Target, a FeoA domain-containing protein from Erysipelotrichaceae: MNASEMREQQLCEVIRVHMEEADTKRLFYLGIYEGAIIRLIQKAPLQDPYLFYVQGTHLILRKQDAQRIEVKCL

Starting design, an 89-residue minibinder: GSKEVLEEMLKEALKEEEKATIKKSSEDFRFILSAERDEDDPDIVDYSFKAFKKGGKEEDPLLEIVAYRVPITPEELAEIFLSFVKKQQ

The site spanned a target strand (Thr57 to Leu61, followed by Arg62), a helix bearing Asp23, Arg26, Leu27 and Leu30, and a stretch from Ile41 to Leu51. The binder's fourth strand paired with that target strand through backbone hydrogen bonds, while its second helix lay against the Ile41 to Leu51 stretch.

All structures and outcomes here were computed, with no experimental measurement. Each trial mutated the parent sequence, meaning the best binder up to that point, and was compared with it.

## Trial 1: positions 67, 71 and 83

Predicted binding after A67I+P71R+S83A was far worse than that of the parent sequence. Ile67 rested against target Ile60 as Ala67 had, so its added bulk gained no new partner. Arg71 replaced proline's packing against target Arg62 with a backbone hydrogen bond, and Ala83 lost serine's faint contact with target Gln42. Crowding at 67 or extra positive charge near Arg62 may have been responsible.

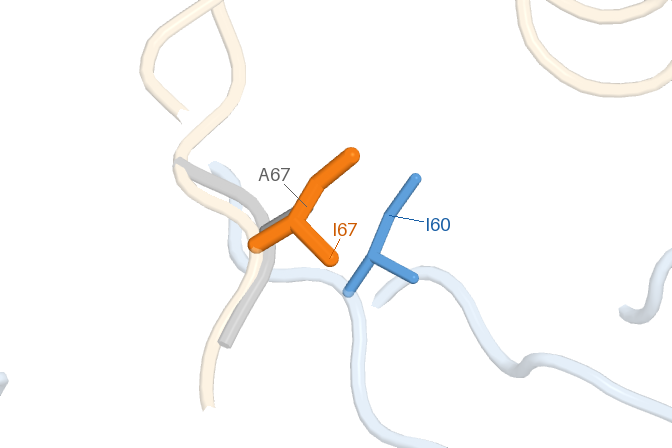
A67I beside target Ile60, with the old side chain gray, the new one orange and target residues blue. These views use one predicted model apiece and draw its polar contacts as dashes; the text counts only contacts that most of the models share.

## Trial 2: positions 68 and 83

Y68E+S83A appeared highly detrimental to predicted binding, and the binder could no longer be placed reliably. Tyr68 had hydrogen-bonded to target Asp23 and nestled among Arg26, Leu27, Leu30 and Leu61. Glutamate would bring a negative charge into that largely nonpolar pocket, near an aspartate. This seemed a likelier cause than trimming the peripheral Ser83.

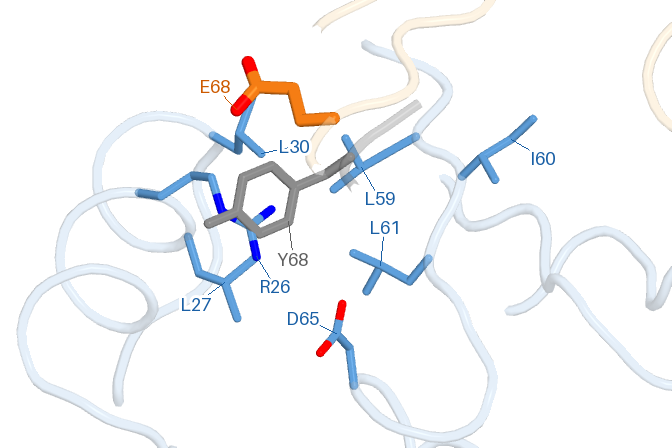
Y68E among target Arg26, Leu27, Leu30 and Leu61.

## Trial 3: positions 76 and 83

With E76M+S83T, the modelled binder was likely on par with the parent sequence. Glu76 had only grazed target Leu46, whereas Met76 lay against Pro49, and Thr83 had no lasting contact. Binder Pro71 and Phe81 lost their packing, perhaps offsetting the methionine's new contact.

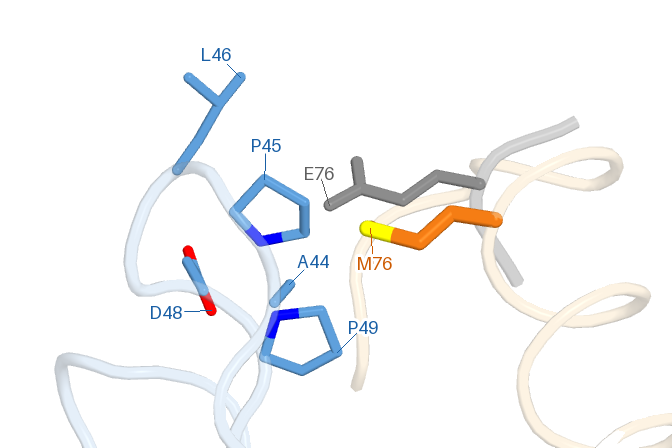
E76M by the target loop containing Leu46, Asp48 and Pro49.

## Trial 4: positions 65 and 69

After I65Y+R69S, the predicted affinity was much lower, and no dependable binding arrangement emerged. Ile65 had leaned on target Ile60, while Arg69 had formed a salt bridge with target Asp23 and a backbone hydrogen bond to Arg62. Serine could not keep the salt bridge, and tyrosine may have been too large at 65. The starting design remained the parent sequence.

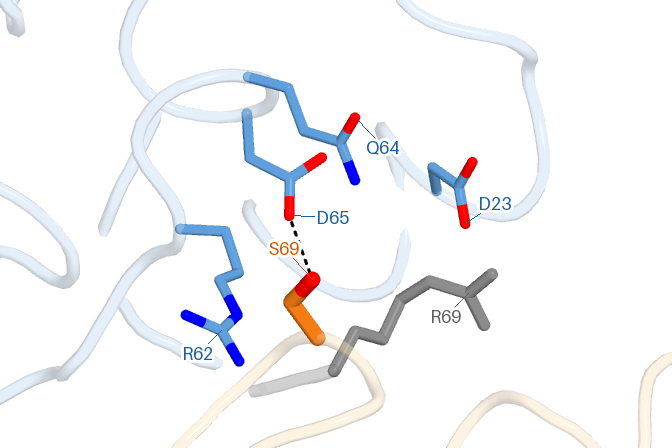
R69S near target Asp23, Arg62 and Asp65.

## Trial 5: positions 44 and 64

Introducing I44L+E64I gave an improvement in predicted binding, and both mutations entered the parent sequence. Leu44 only brushed target Arg62, as isoleucine had. Ile64 lightly touched target Thr57 as well as the His58 that glutamate had grazed. These faint contacts did not explain the gain. One possibility was that isoleucine, whose branched side chain favors strands, steadied the binder's pairing edge.

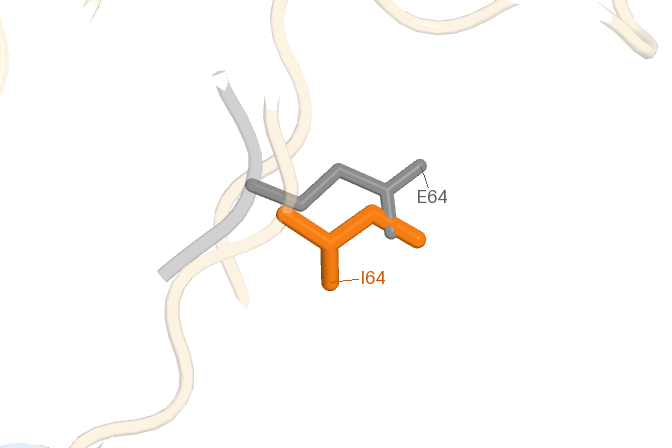
E64I, with no target residue near enough to be drawn.

## Trial 6: positions 46, 65 and 80

The binder carrying D46E+I65T+I80R was predicted to bind far worse than the parent sequence. Glu46 kept aspartate's salt bridge with target Arg26, but the binder shifted on the site. Thr65 met target His58 instead of Ile60, and Arg80 lay against Pro49, where Ile80 had skimmed Ile60. Placing a polar and a charged side chain at this hydrophobic surface plausibly unsettled the fit.

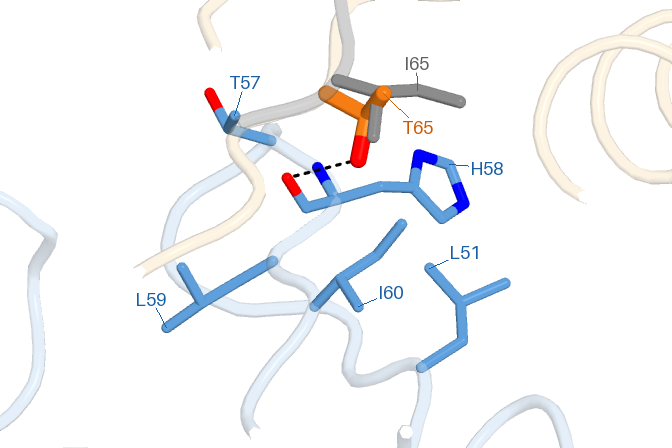
I65T beside target His58 and Ile60.

## Trial 7: positions 44, 46 and 68

L44R+D46Y+Y68I looked strongly unfavorable for computed binding. Arg44 gained salt bridges with target Glu20 and Asp23, while Tyr46 gave up the salt bridge with Arg26, instead resting against it and hydrogen-bonding to Asp23. Ile68 kept the backbone pairing and much of the pocket packing, but lost target Leu61 and the hydrogen bond to Asp23. The new polar contacts evidently did not make up for what was lost.

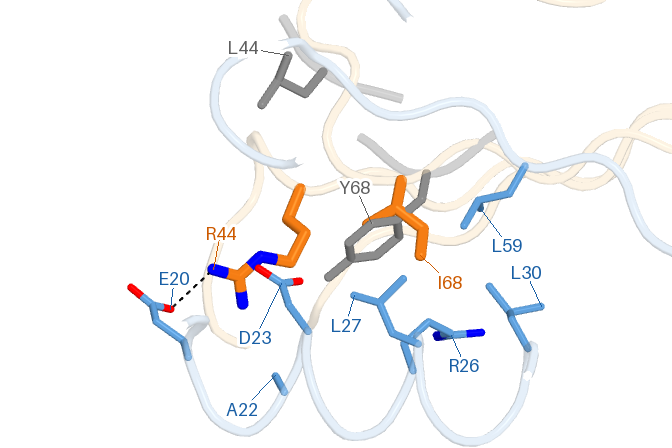
Y68I and L44R near target Glu20, Asp23, Arg26, Leu27 and Leu30.

## Trial 8: positions 64 and 68

I64L+Y68A left the modelled binder likely much looser than the parent sequence, with its position on the target uncertain. Ile64 had made only glancing contacts with target Thr57 and His58. Alanine at 68, however, could neither fill the pocket nor reach target Asp23, which suggested that removing the ring was damaging even without adding a charge.

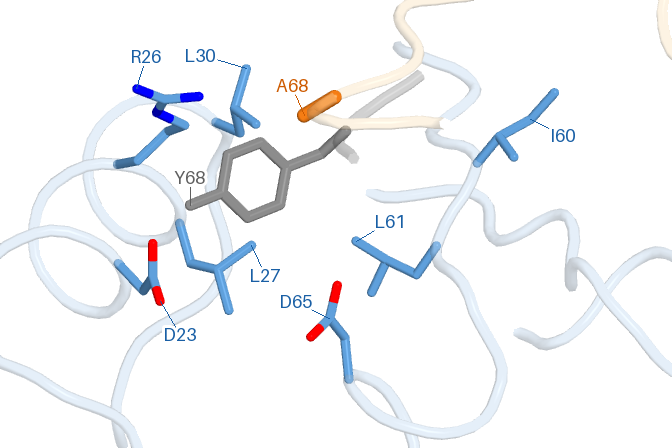
Y68A facing target Asp23, Arg26, Leu27, Leu30 and Leu61.

## Trial 9: positions 65 and 70

Following I65L+V70I, the expected affinity was about the same. Leu65 added target His58 to the Ile60 contact, and Ile70 extended valine's reach from target Ile60 to Leu61 and Arg62. Binder Phe84 meanwhile exchanged target Ile41 for Ile60. These conservative hydrophobic swaps were tolerated, but their wider contacts brought no net gain, and neither was adopted here.

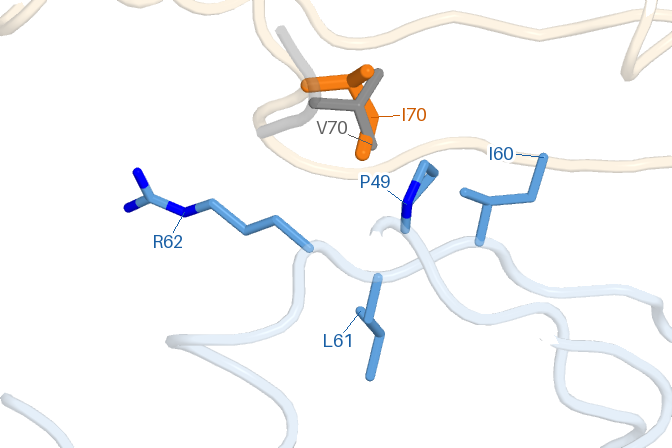
V70I beside target Ile60, Leu61 and Arg62.

## Trial 10: positions 44, 67 and 84

Making L44W+A67S+F84E produced no real shift in predicted binding. Trp44 leaned on target Arg62 more fully than leucine had, and the small Ser67 stayed against Ile60. Glu84 lost phenylalanine's contact with target Ile41, but kept Leu51 and hydrogen-bonded to His58. Position 84 therefore seemed not to require an aromatic ring, although the accompanying mutations could have masked a cost.

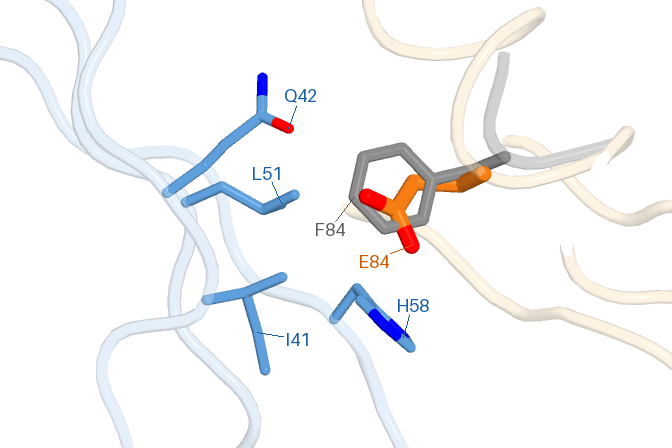
F84E near target Ile41, Leu51 and His58.

## Trial 11: positions 68 and 80

Computed binding after Y68E+I80V fell far below that of the parent sequence, and the complex had no reliable geometry. Ile80 had only skimmed target Ile60, so shortening it removed little direct contact. Glutamate at 68 had now accompanied the same collapse with two different partner mutations, strengthening the inference that it did not suit the tyrosine's pocket.

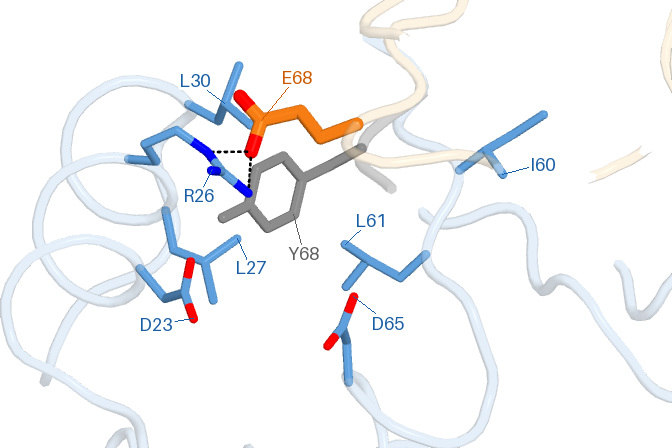
Y68E near target Asp23, Arg26, Leu27, Leu30 and Leu61.

## Trial 12: positions 63, 77 and 84

L63S+L77F+F84I appeared largely inconsequential for predicted binding. Ser63 let go of target His58, while Phe77 settled against Ile60, which leucine had scarcely reached. Ile84 kept target Leu51 and traded Ile41 for His58. Binder Ile65 and Tyr68 also lost some packing, so gains and losses may have balanced.

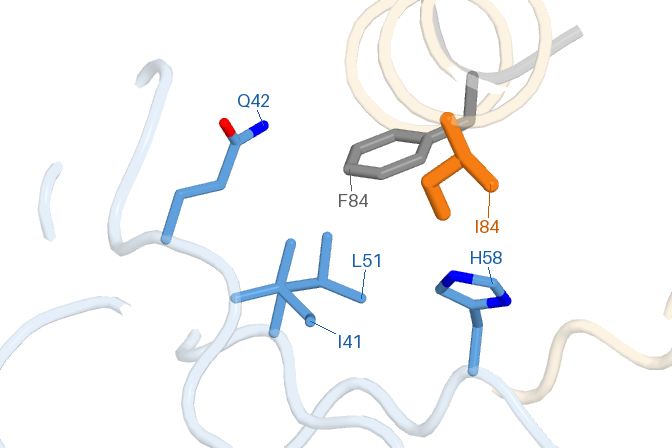
F84I near target Ile41, Leu51 and His58.

## Trial 13: positions 65 and 81

With I65L+F81L, the modelled binder was likely tighter than the parent sequence, and both mutations were carried forward. Leu65 again spanned target His58 and Ile60, while Leu81 lost phenylalanine's slight contact with Ile60. Binder Ile64 and Val66 gained target Thr57, although Tyr68 lost Leu27 and Leu30. Because I65L had brought no gain alongside V70I, its effect may have depended on its neighbors, or F81L may have helped indirectly.

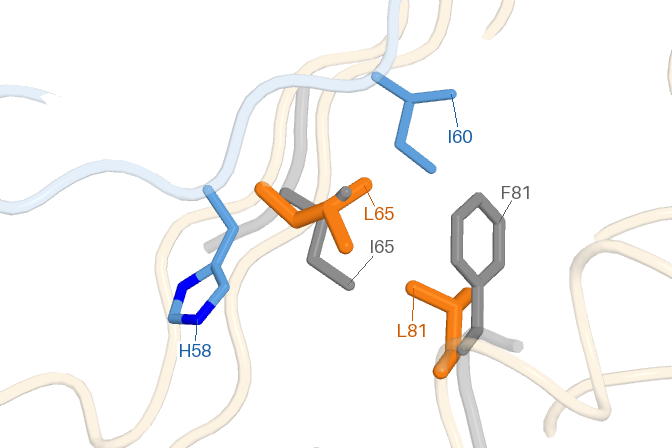
I65L and F81L by target His58 and Ile60.

## Trial 14: positions 44, 69 and 72

After L44Q+R69Y+I72T, the computed affinity was much lower. Gln44 lay against target Arg26 instead of brushing Arg62. Tyr69 removed the like-charge pairing between Arg69 and target Arg62 but hardly touched that residue, and Thr72 lost isoleucine's contact with target Pro49. The binder shifted, and its Val66 and Val70 lost hydrophobic contacts. Any relief of repulsion was apparently outweighed by poorer packing.

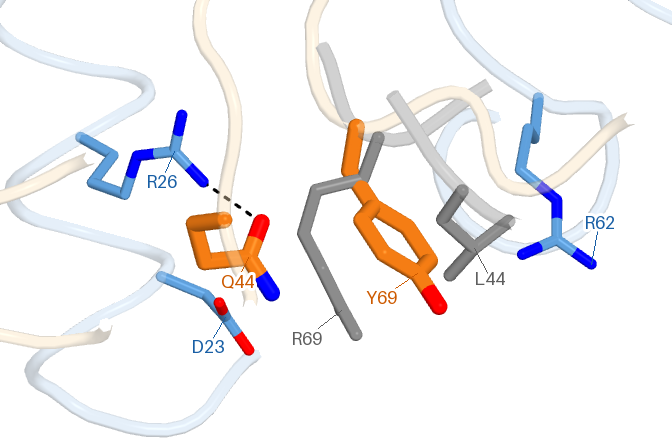
R69Y and L44Q near target Asp23, Arg26 and Arg62.

## Trial 15: positions 64, 68 and 70

Introducing I64M+Y68H+V70S brought a steep decline in predicted binding and left the binder's placement unresolved. All three original residues had helped hold the target strand: Ile64 at Thr57 and His58, and Tyr68 and Val70 at Ile60 and Leu61. Histidine kept a ring but was shorter and more polar than tyrosine, and serine offered little hydrophobic surface. Their separate contributions could not be distinguished.

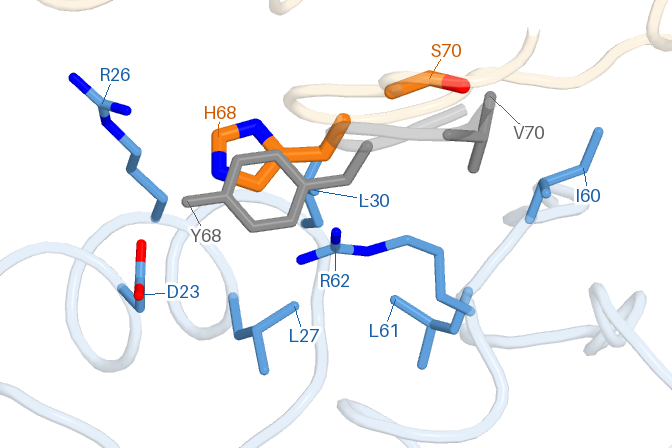
Y68H and V70S near target Asp23, Arg26, Ile60 and Leu61.

## Trial 16: positions 74, 76 and 80

Binding after P74V+E76N+I80L was predicted to be better than that of the parent sequence, and all three mutations were kept. Neither proline nor valine at 74 engaged the target steadily. Asn76, unlike the glutamate, lay against target Leu46 and hydrogen-bonded to the backbone of Leu46 and Asp48, an interaction well suited to its short, neutral amide. Leu80 exchanged a faint contact with target Ile60 for packing against Gln42 and Ala44. Together they plausibly fastened the binder's helix to the target loop, and binder Tyr68 also regained Leu27 and Leu30.

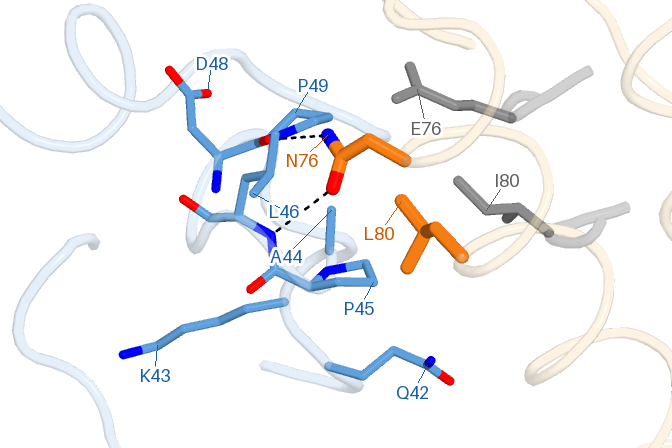
I80L and E76N along target Gln42, Ala44, Leu46 and Asp48.

## Trial 17: positions 19 and 29

K19E+F29I appeared very harmful to modelled binding and was not retained. Neither position had a persistent target contact before or after mutation, yet binder Asn76 lost its hydrogen bonds and packing with the target loop. The link was unclear, though changes in the binder's first two strands might have altered how its fold presented the helix.

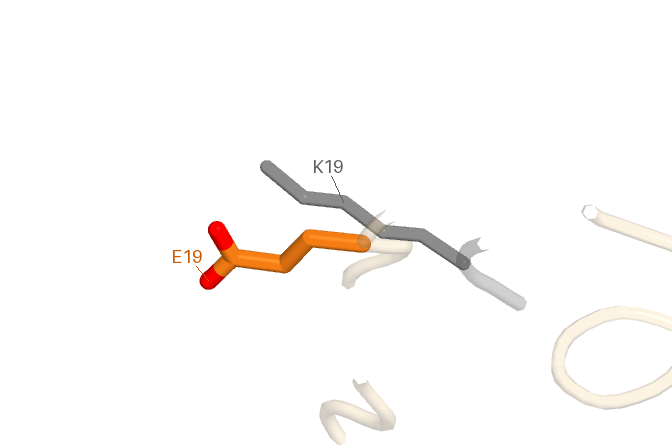
K19E, with no target residue close enough to be shown.

## The resulting design

The best design came from trial 16 and carried I44L+E64I+I65L+P74V+E76N+I80L+F81L. It was predicted to bind far better than the starting design, with a confidently modelled interface.

Final sequence: GSKEVLEEMLKEALKEEEKATIKKSSEDFRFILSAERDEDDPDLVDYSFKAFKKGGKEEDPLLILVAYRVPITVENLAELLLSFVKKQQ

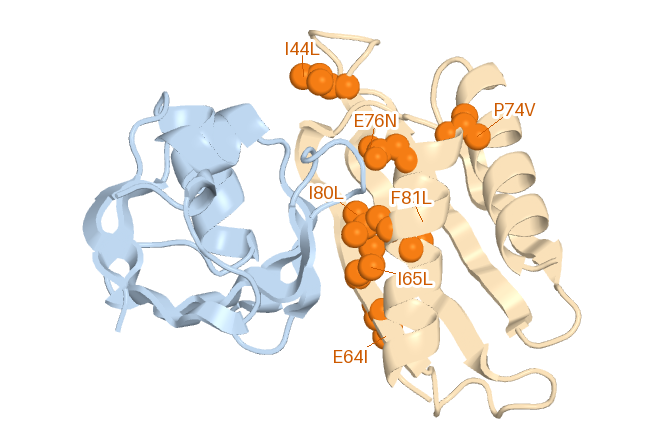
The whole final complex, with the target pale blue, the binder pale orange and side chains that differ from the start as orange spheres.

The predictions favored a binder strand paired with target His58 and Ile60 through the backbones of Val66 and Tyr68. Tyrosine at 68 combined a ring for the target's Arg26, Leu27, Leu30 and Leu61 pocket with a hydroxyl for Asp23. Every trial replacing it fared far worse, though always with other mutations present. Around target Ile60, the favored binder side chains were aliphatic at 65 and 70 and small at 67.

On the binder's helix, the predictions favored Asn76 for the target loop's backbone, together with Leu80 against target Gln42 and Ala44. Binder positions 63 and 84 seemed more permissive. The combinations to avoid were those that replaced Tyr68 or Arg69, put a polar or bulky aromatic residue at 65, placed a large side chain at 67, or put arginine at 80. The predictions also favored keeping binder Lys19 and Phe29, despite their lack of steady contact with the target.